# Mutating a minibinder against a DUF2019 domain-containing protein

A tryptophan in the N-terminal loop marks this site on the target, a DUF2019 domain-containing protein from Actinomycetes. Facing it is a three-helix minibinder of 93 residues. All structures and outcomes here are computational estimates, and none has been measured.

Target: MAHWPKLPGPVPVRHGRSPPDRVRSAAVTPPTASNGPEVEVLLARYQRALEDWDESQDNPTEANARFDAAHGLAKQLRQTKEGRAGIQALMEHPRPGVQLIAASDTLAWAPDRAVPILESLESGSGLHAVSAKYTLRSYRAGKLNLDW

Starting binder: DWVEEYKERAESYLDDIEAELEENPDPEDEEEAEKLMEETLEIFYFLEVLEYRYEKGETSKDDYEEIREDLKERLEDIIEKLEDLLEELEEEQ

This is the structural model for those sequences.
């Protein structure tokens, strides 16, 4: 408890040698999807940016930089059916931070799928519940700019 | 700007509460302090995210102002609870 309010504890050793297992992508995406290599690369970058964002929660300035990278990728991905489907699939990611942003992005084209994810996050614990609450509130009030 | 003022007040109460609990540990008070700390941290984290989303155009001006006011009210309530907890801990001396 002694350090909890200003806890910039030692930075964890990332498994930053992140072995993004370069397993053949056929296991990750449907074989028949029109997911050219560009979509797969962008989606992998989007997922990584969100993981990095989620790991930066103790530093809001860094978190915003990571989020900006993820948002730039989302703007590219949402332009195609394949990119949108990829973002939508990330709502099933085990990290709540990835779920949060993927669901927030998915609100623009599949709110029936995104809203339950955000509701689950809102009722859970952790740093993302407040974000989920206000994202849902803004969406339901018609005040969220989904084209941002 | 109330954000910095409220952050400083909350941190001050939390530091004082931590000091009291180190001298006189009490599991129920420690649980309450941790809950209040987590709520405080979550709100300040979200305020930074909210500012970014507003600057980039996701959040409308009206919505931004409304959410910010709601968060201010929540923080006022939390700060009152922190003050009350500190007073209770000081009485246990």
């Amino acid at each position: 408890m002694a350090h909890w309010p200003k806890l910039p504890g030692p930075v964890p050793v990332r498994h930053g040698r992140s072995p993004p297992d370069r397993v053949r992508s056929a296991a990750v995406t449907p074989p028949t999807a029109s997911n050219g290599p560009e979509v797969e690369v962008l989606l992998a970058r989007y997922q990584r940016a969100l993981e990095d964002w989620d790991e930066s929660q103790d530093n809001p300035t860094e978190a915003n930089a990571r989020f900006d990278a993820a948002h730039g990728l989302a703007k590219q991905l949402r332009q195609t059916k394949e990119g949108r489907a990829g973002i939508q699939a990330l709502m099933e990611h085990p990290r709540p931070g990835v779920q949060l942003i993927a669901a927030s992005d998915t609100l623009a084209w599949a709110p029936d799928r995104a809203v339950p994810i955000l509701e689950s996050l809102e009722s859970g614990s952790g740093l993302h519940a407040v974000s989920a609450k206000y994202t849902l509130r803004s969406y339901r009030a018609g005040k969220l700019n989904l084209d941002w | 700007d109330w954000v910095e003022e409220y952050k400083e007040r909350a941190e001050s109460y939390l530091d004082d509460i931590e000091a009291e609990l180190e001298e006189n540990p009490d599991p129920e008070d420690e649980e309450e302090a941790e809950k209040l700390m987590e709520e405080t941290l979550e709100i300040f984290y979200f305020l930074e995210v909210l500012e970014y989303r507003y600057e980039k155009g996701e959040t409308s001006k009206d919505d931004y102002e409304e959410i910010r006011e709601d968060l201010k009210e929540r923080l006022e309530d939390i700060i009152e609870k922190l003050e009350d907890l500190l007073e209770e801990l000081e009485e246990e001396q």

Residues belong to the binder unless marked as the target's.

## Candidate 1

Q: Lys56 pairs with target Asp68 and touches target Trp148, Glu66 pairs with target Lys143, and Ile67 rests on target Tyr134. How does K56R+E66M+I67P fare?

A: It ranks far worse than the start, with no reliable placement. Proline probably disrupts helix 3, although its effect is not isolated.

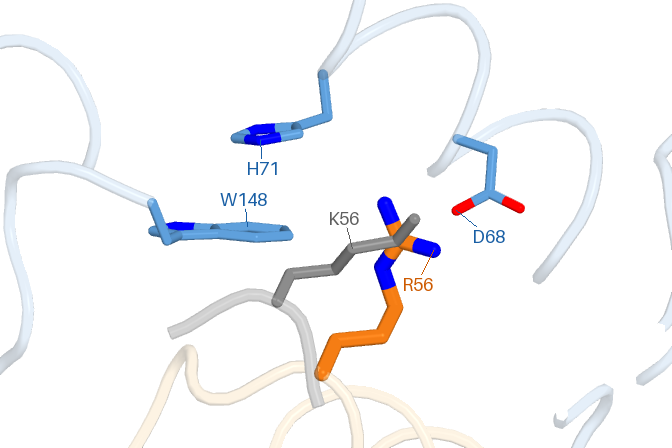
K56R beside target Asp68, His71 and Trp148, with the old side chain gray, the new one orange and target residues blue. Each close-up shows one of several predicted models, with close polar atoms joined by dashes; only those that persist from model to model count as bonds in the text.

## Candidate 2

Q: Glu18 and Leu21 in helix 1 graze the target's N-terminus, while Arg53 in helix 2 hydrogen-bonds to target Thr135. What does E18R+L21N+R53E do?

A: It is expected to hurt greatly. No dependable pose emerges, and either charge reversal could contribute.

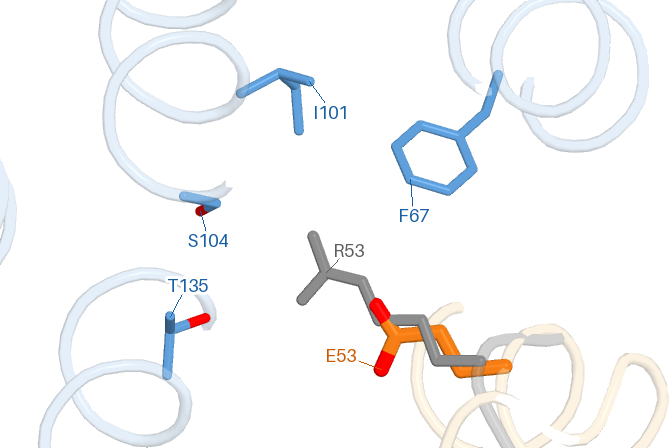
R53E, overlaid on the earlier pose, near target Phe67 and Thr135.

## Candidate 3

Q: Met37 in helix 2 lies against target Trp4. What follows from M37Y?

A: The ranking is about unchanged. Tyr37 touches target Trp4, Pro5 and Leu7 and hydrogen-bonds to that proline's backbone, but the added contacts bring no clear gain.

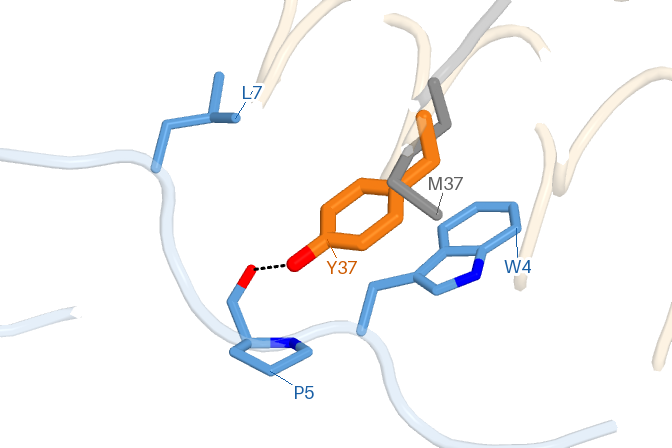
M37Y with target Trp4, Pro5 and Leu7.

## Candidate 4

Q: Met37 touches target Trp4, Glu48 in helix 2 touches target Pro60, and Glu66 in helix 3 pairs with target Lys143. How does M37Y+E48D+E66D compare?

A: It ranks better and becomes the running best. Tyr37 makes the same contacts as in the previous candidate, Glu34 gains a hydrogen bond to target Trp4, and both aspartates only skim the target. Since M37Y alone was neutral, shortening one or both acids probably matters, perhaps together with the tyrosine.

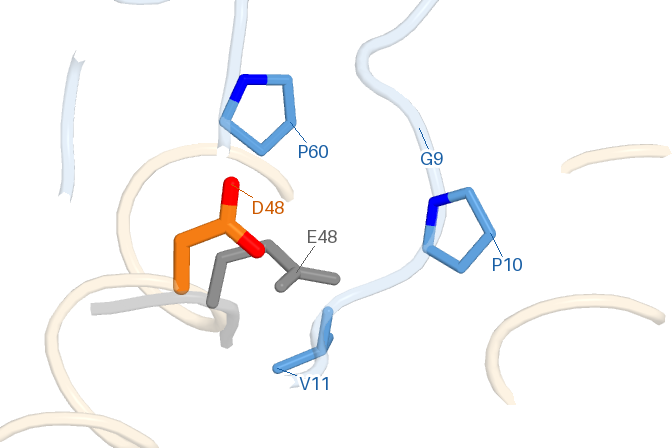
E48D near target Gly9, Pro10, Val11 and Pro60.

## Candidate 5

Q: Leu14 in helix 1 touches target Trp4, Leu47 has no steady partner, and Asp63 in helix 3 meets target Ser138 and Lys143. What about L14E+L47V+D63E?

A: This combination ranks worse. Glu63 adds a salt bridge to target Arg137, Val47 stays out of contact, and Glu14 still meets target Trp4. Placing a charge against that ring may cost more than the bridge returns.

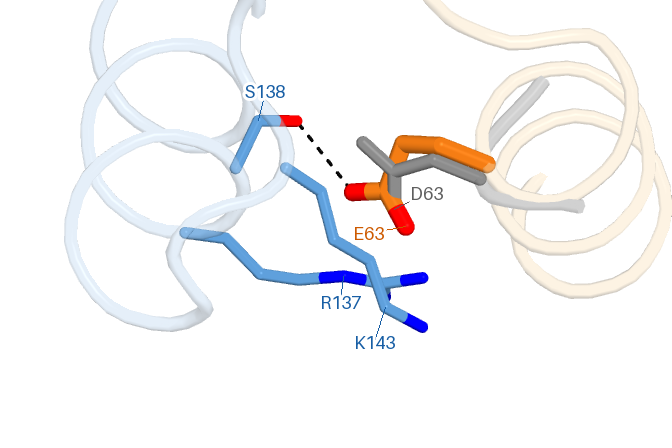
D63E with target Arg137, Ser138 and Lys143.

## Candidate 6

Q: Asp15 pairs with target Lys6, and Glu22 touches target Met1. Tyr52 in helix 2 touches target Phe67 and hydrogen-bonds to target Asp68. Where does D15Y+E22D+Y52F rank?

A: It ranks worse than the running best. The binder sits differently, with Phe52 on target Gly126 and Leu127 and positions 15 and 22 disengaged. Lost polar anchors may explain the move.

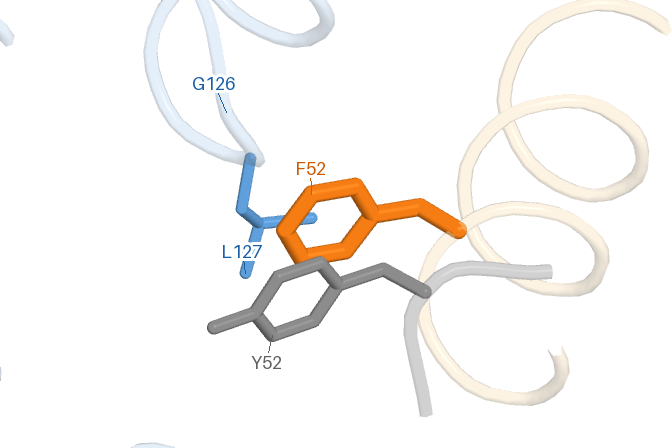
Y52F near target Gly126 and Leu127, with the old binder overlaid on the new pose.

## Candidate 7

Q: Lys56 touches target Trp148, while in helix 3 Leu71 meets target Tyr134 and Arg74 brushes target Val130. What is expected of K56S+L71I+R74K?

A: It is expected to hurt. Ser56 loses contact, and a different pose brings Lys74 and, marginally, Ile71 to target Trp4. The old side chains may have helped orient the binder.

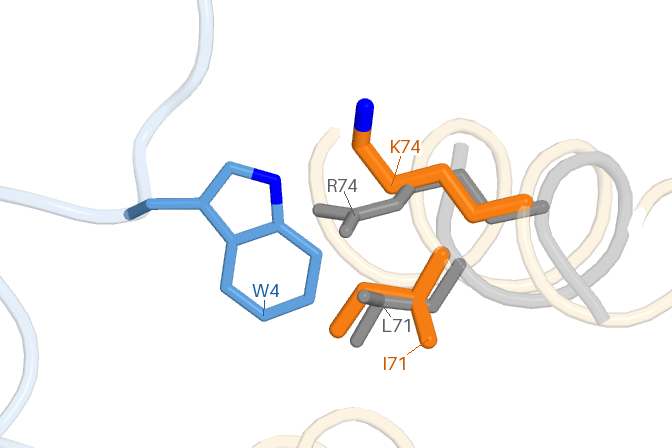
L71I+R74K near target Trp4, with the old binder overlaid on the new pose.

## Candidate 8

Q: Glu55 in helix 2 forms a salt bridge with target Arg14. How does E55A fare?

A: It ranks far worse. Ala55 has no steady partner, the pose shifts, and Glu18, Glu34 and Thr40 lose contacts with target Trp4 or Leu7. The charge pair probably helps align the binder with the target's loop.

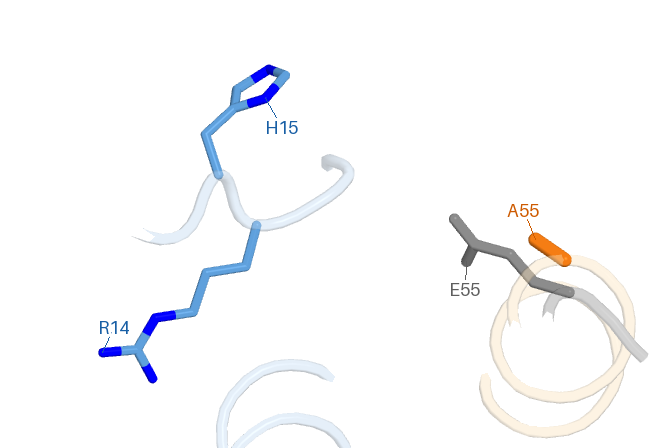
E55A beside target Arg14 and His15.

## Candidate 9

Q: Tyr52 lies against target Phe67 and Asp68, hydrogen-bonding to the latter. What does Y52L do?

A: It ranks about level and is not kept. In a shifted pose, Leu52 touches target Gly126, suggesting that the tyrosine's hydrogen bond is dispensable.

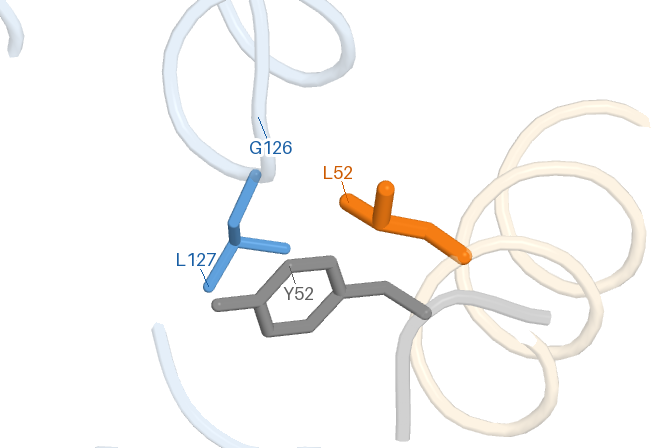
Y52L near target Gly126 and Leu127, with the old binder overlaid on the new pose.

## Candidate 10

Q: Glu30 in helix 2 touches target Met1, Leu71 meets target Tyr134, and Arg74 grazes target Val130. How does E30L+L71S+R74V compare?

A: It ranks far worse, with no convincing pose. Small, polar serine may weaken packing around helix 3, but the mutations cannot be separated.

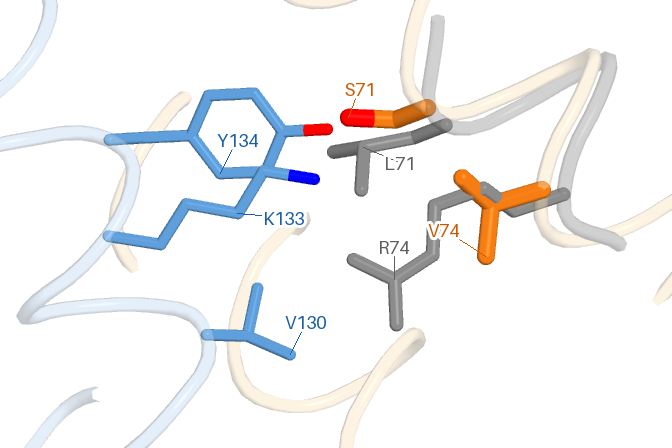
L71S+R74V, overlaid on the earlier pose, near target Val130, Lys133 and Tyr134.

## Candidate 11

Q: Tyr37 lies along target Trp4, Pro5 and Leu7. What follows from Y37E?

A: It is expected to hurt badly, and the binder cannot be placed reliably. This nonpolar patch accepts methionine or tyrosine but probably disfavors burying a charge.

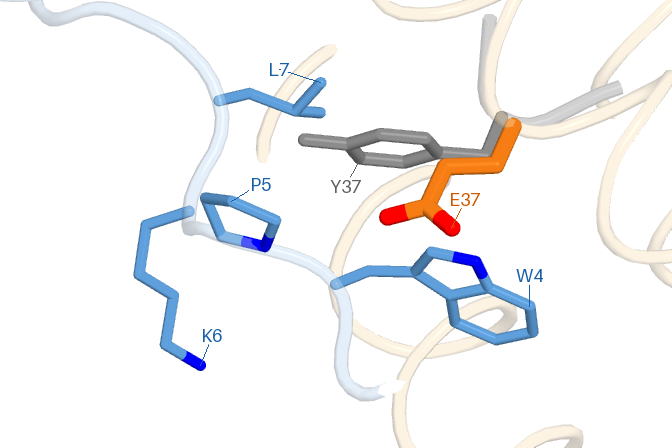
Y37E, overlaid on the earlier pose, near target Trp4, Pro5 and Leu7.

## Candidate 12

Q: Glu18 now touches target Met1 and Trp4 and hydrogen-bonds to target His3. Where does E18T rank?

A: It ranks far worse. The pose changes, leaving Thr18 without steady contact, perhaps because threonine lacks glutamate's reach.

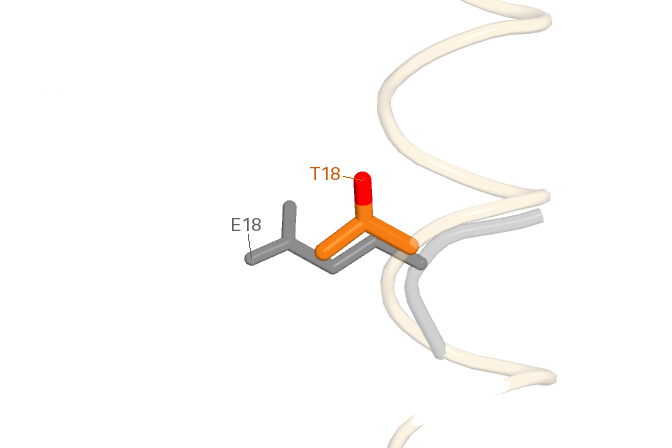
E18T, with the old binder overlaid on the new pose and no target residue close enough to draw.

## Candidate 13

Q: Asp66 lightly contacts target Arg137 and Lys143. What is expected of D66I?

A: It is expected to hurt. The binder adopts another pose, with Ile66 disengaged. An acid plausibly suits these positive neighbors even without close contact.

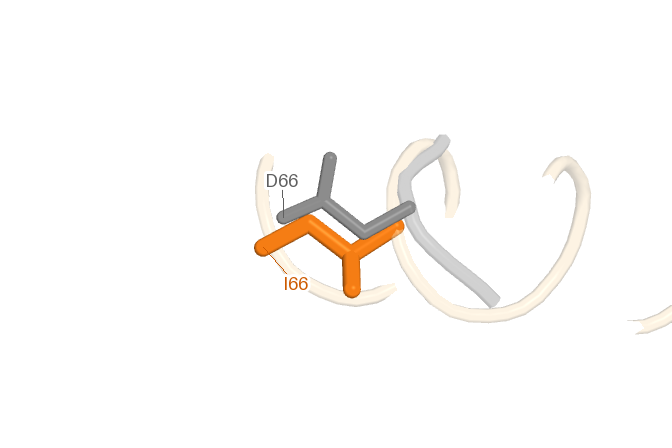
D66I, with the old binder overlaid on the new pose and no target residue within drawing range.

## Candidate 14

Q: Glu58, in the loop after helix 2, touches target Leu144 and Trp148 and shares a backbone hydrogen bond with target Asn145. How does E58V fare?

A: It ranks far better and becomes the running best. Val58 keeps only the contact with target Trp148, so contacts alone do not explain the gain. A compact nonpolar group may suit that ring better than a charge.

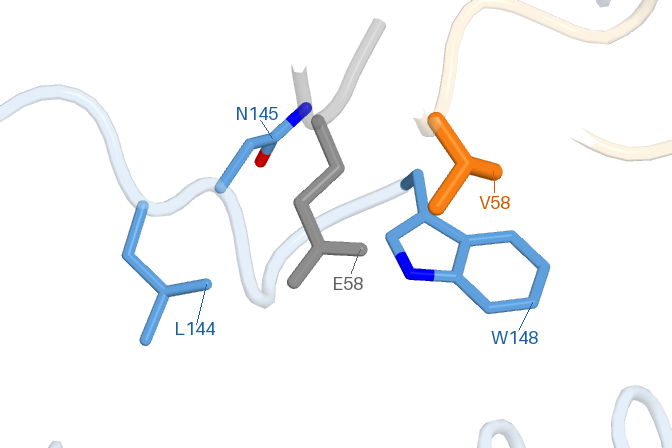
E58V with target Leu144, Asn145 and Trp148.

## Candidate 15

Q: Tyr45 in helix 2 sits among target Pro8, Gln57, Asp58 and Pro60. What does Y45F do?

A: It ranks worse. Phe45 meets target Ser56, Gln57, Pro60 and Ala63, while Ile17 loses target Trp4 and Tyr37 loses target Leu7. The hydroxyl may help position the ring on this partly polar surface.

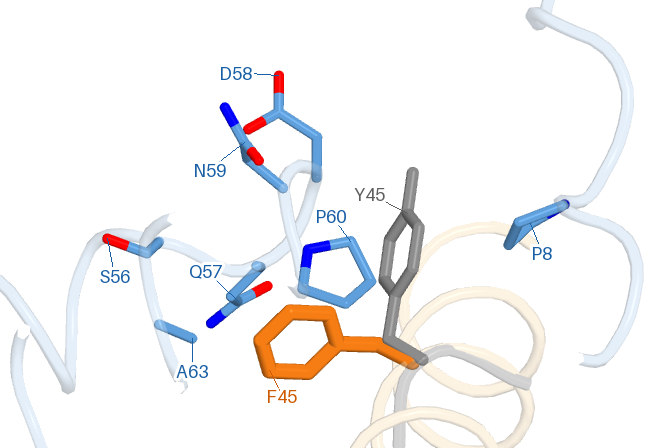
Y45F among target Pro8, Gln57, Asp58 and Pro60.

## Candidate 16

Q: Asp15 in helix 1 pairs with target Lys6. In helix 2, Glu34 hydrogen-bonds to target Trp4 and Ile43 grazes target Leu127. What about D15S+E34Q+I43F?

A: The trio ranks far worse. Gln34 keeps the hydrogen bond and Phe43 rests on target Leu127, but Ser15 disengages, Glu22 loses target Met1 and Tyr37 loses target Leu7. The missing salt bridge or the added bulk could be responsible.

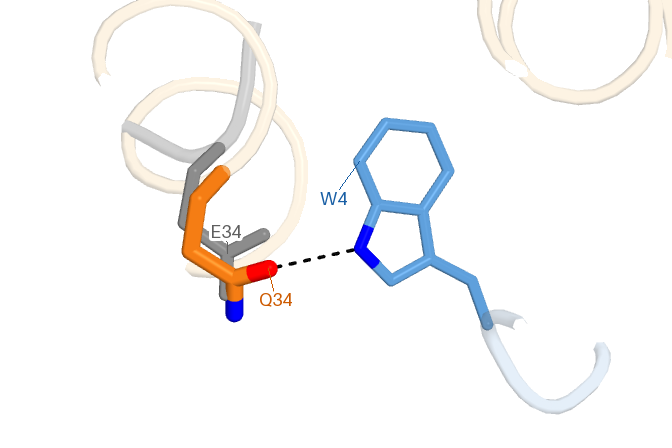
E34Q beside target Trp4.

## Candidate 17

Q: Glu34 hydrogen-bonds to target Trp4, while Glu51 in helix 2 and Glu91 in helix 3 have no steady partners. How does E34D+E51D+E91A compare?

A: It makes little difference and is not kept. Asp34 retains the bond, Asp51 brushes target Arg14, and Ala91 stays clear. Position 34 apparently tolerates a shorter acid.

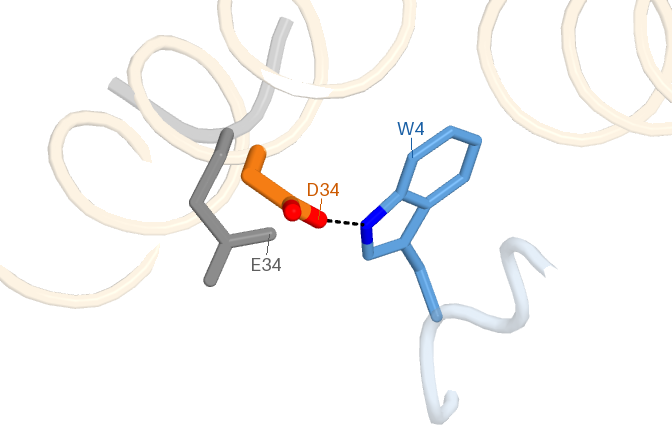
E34D beside target Trp4.

## What the predictions favor

The best design carries M37Y+E48D+E58V+E66D, ranks far better than the start and has a confidently predicted interface.

Final binder: DWVEEYKERAESYLDDIEAELEENPDPEDEEEAEKLYEETLEIFYFLDVLEYRYEKGVTSKDDYEDIREDLKERLEDIIEKLEDLLEELEEEQ

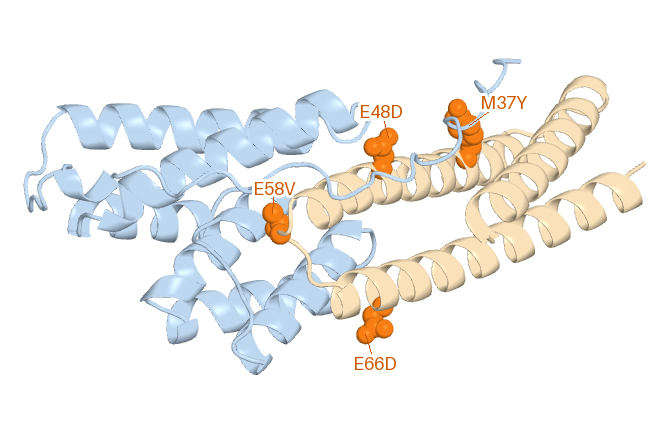
The final complex, with the target pale blue, the binder pale orange and mutated side chains as orange spheres.

Along the target's N-terminal loop, the predictions favor uncharged side chains at binder positions 37 and, less certainly, 14, both against target Trp4. They also favor acids that reach polar partners: Glu18 for target His3, Glu55 near target Arg14, and possibly Asp15 for target Lys6.

Elsewhere, they favor Tyr45, hydroxyl included, between target Pro8 and Pro60, and nonpolar Val58 against target Trp148. In the final model, helix 3 sets Ile67 on target Tyr134, while Asp63, Asp66 and Asp70 pair with nearby positive charges on the target.

Positions 34 and 52 appear more forgiving. The changes to avoid are an acid at 37, short neutral replacements at 18 or 55, phenylalanine at 45, a nonpolar residue at 66 and, probably, proline within helix 3.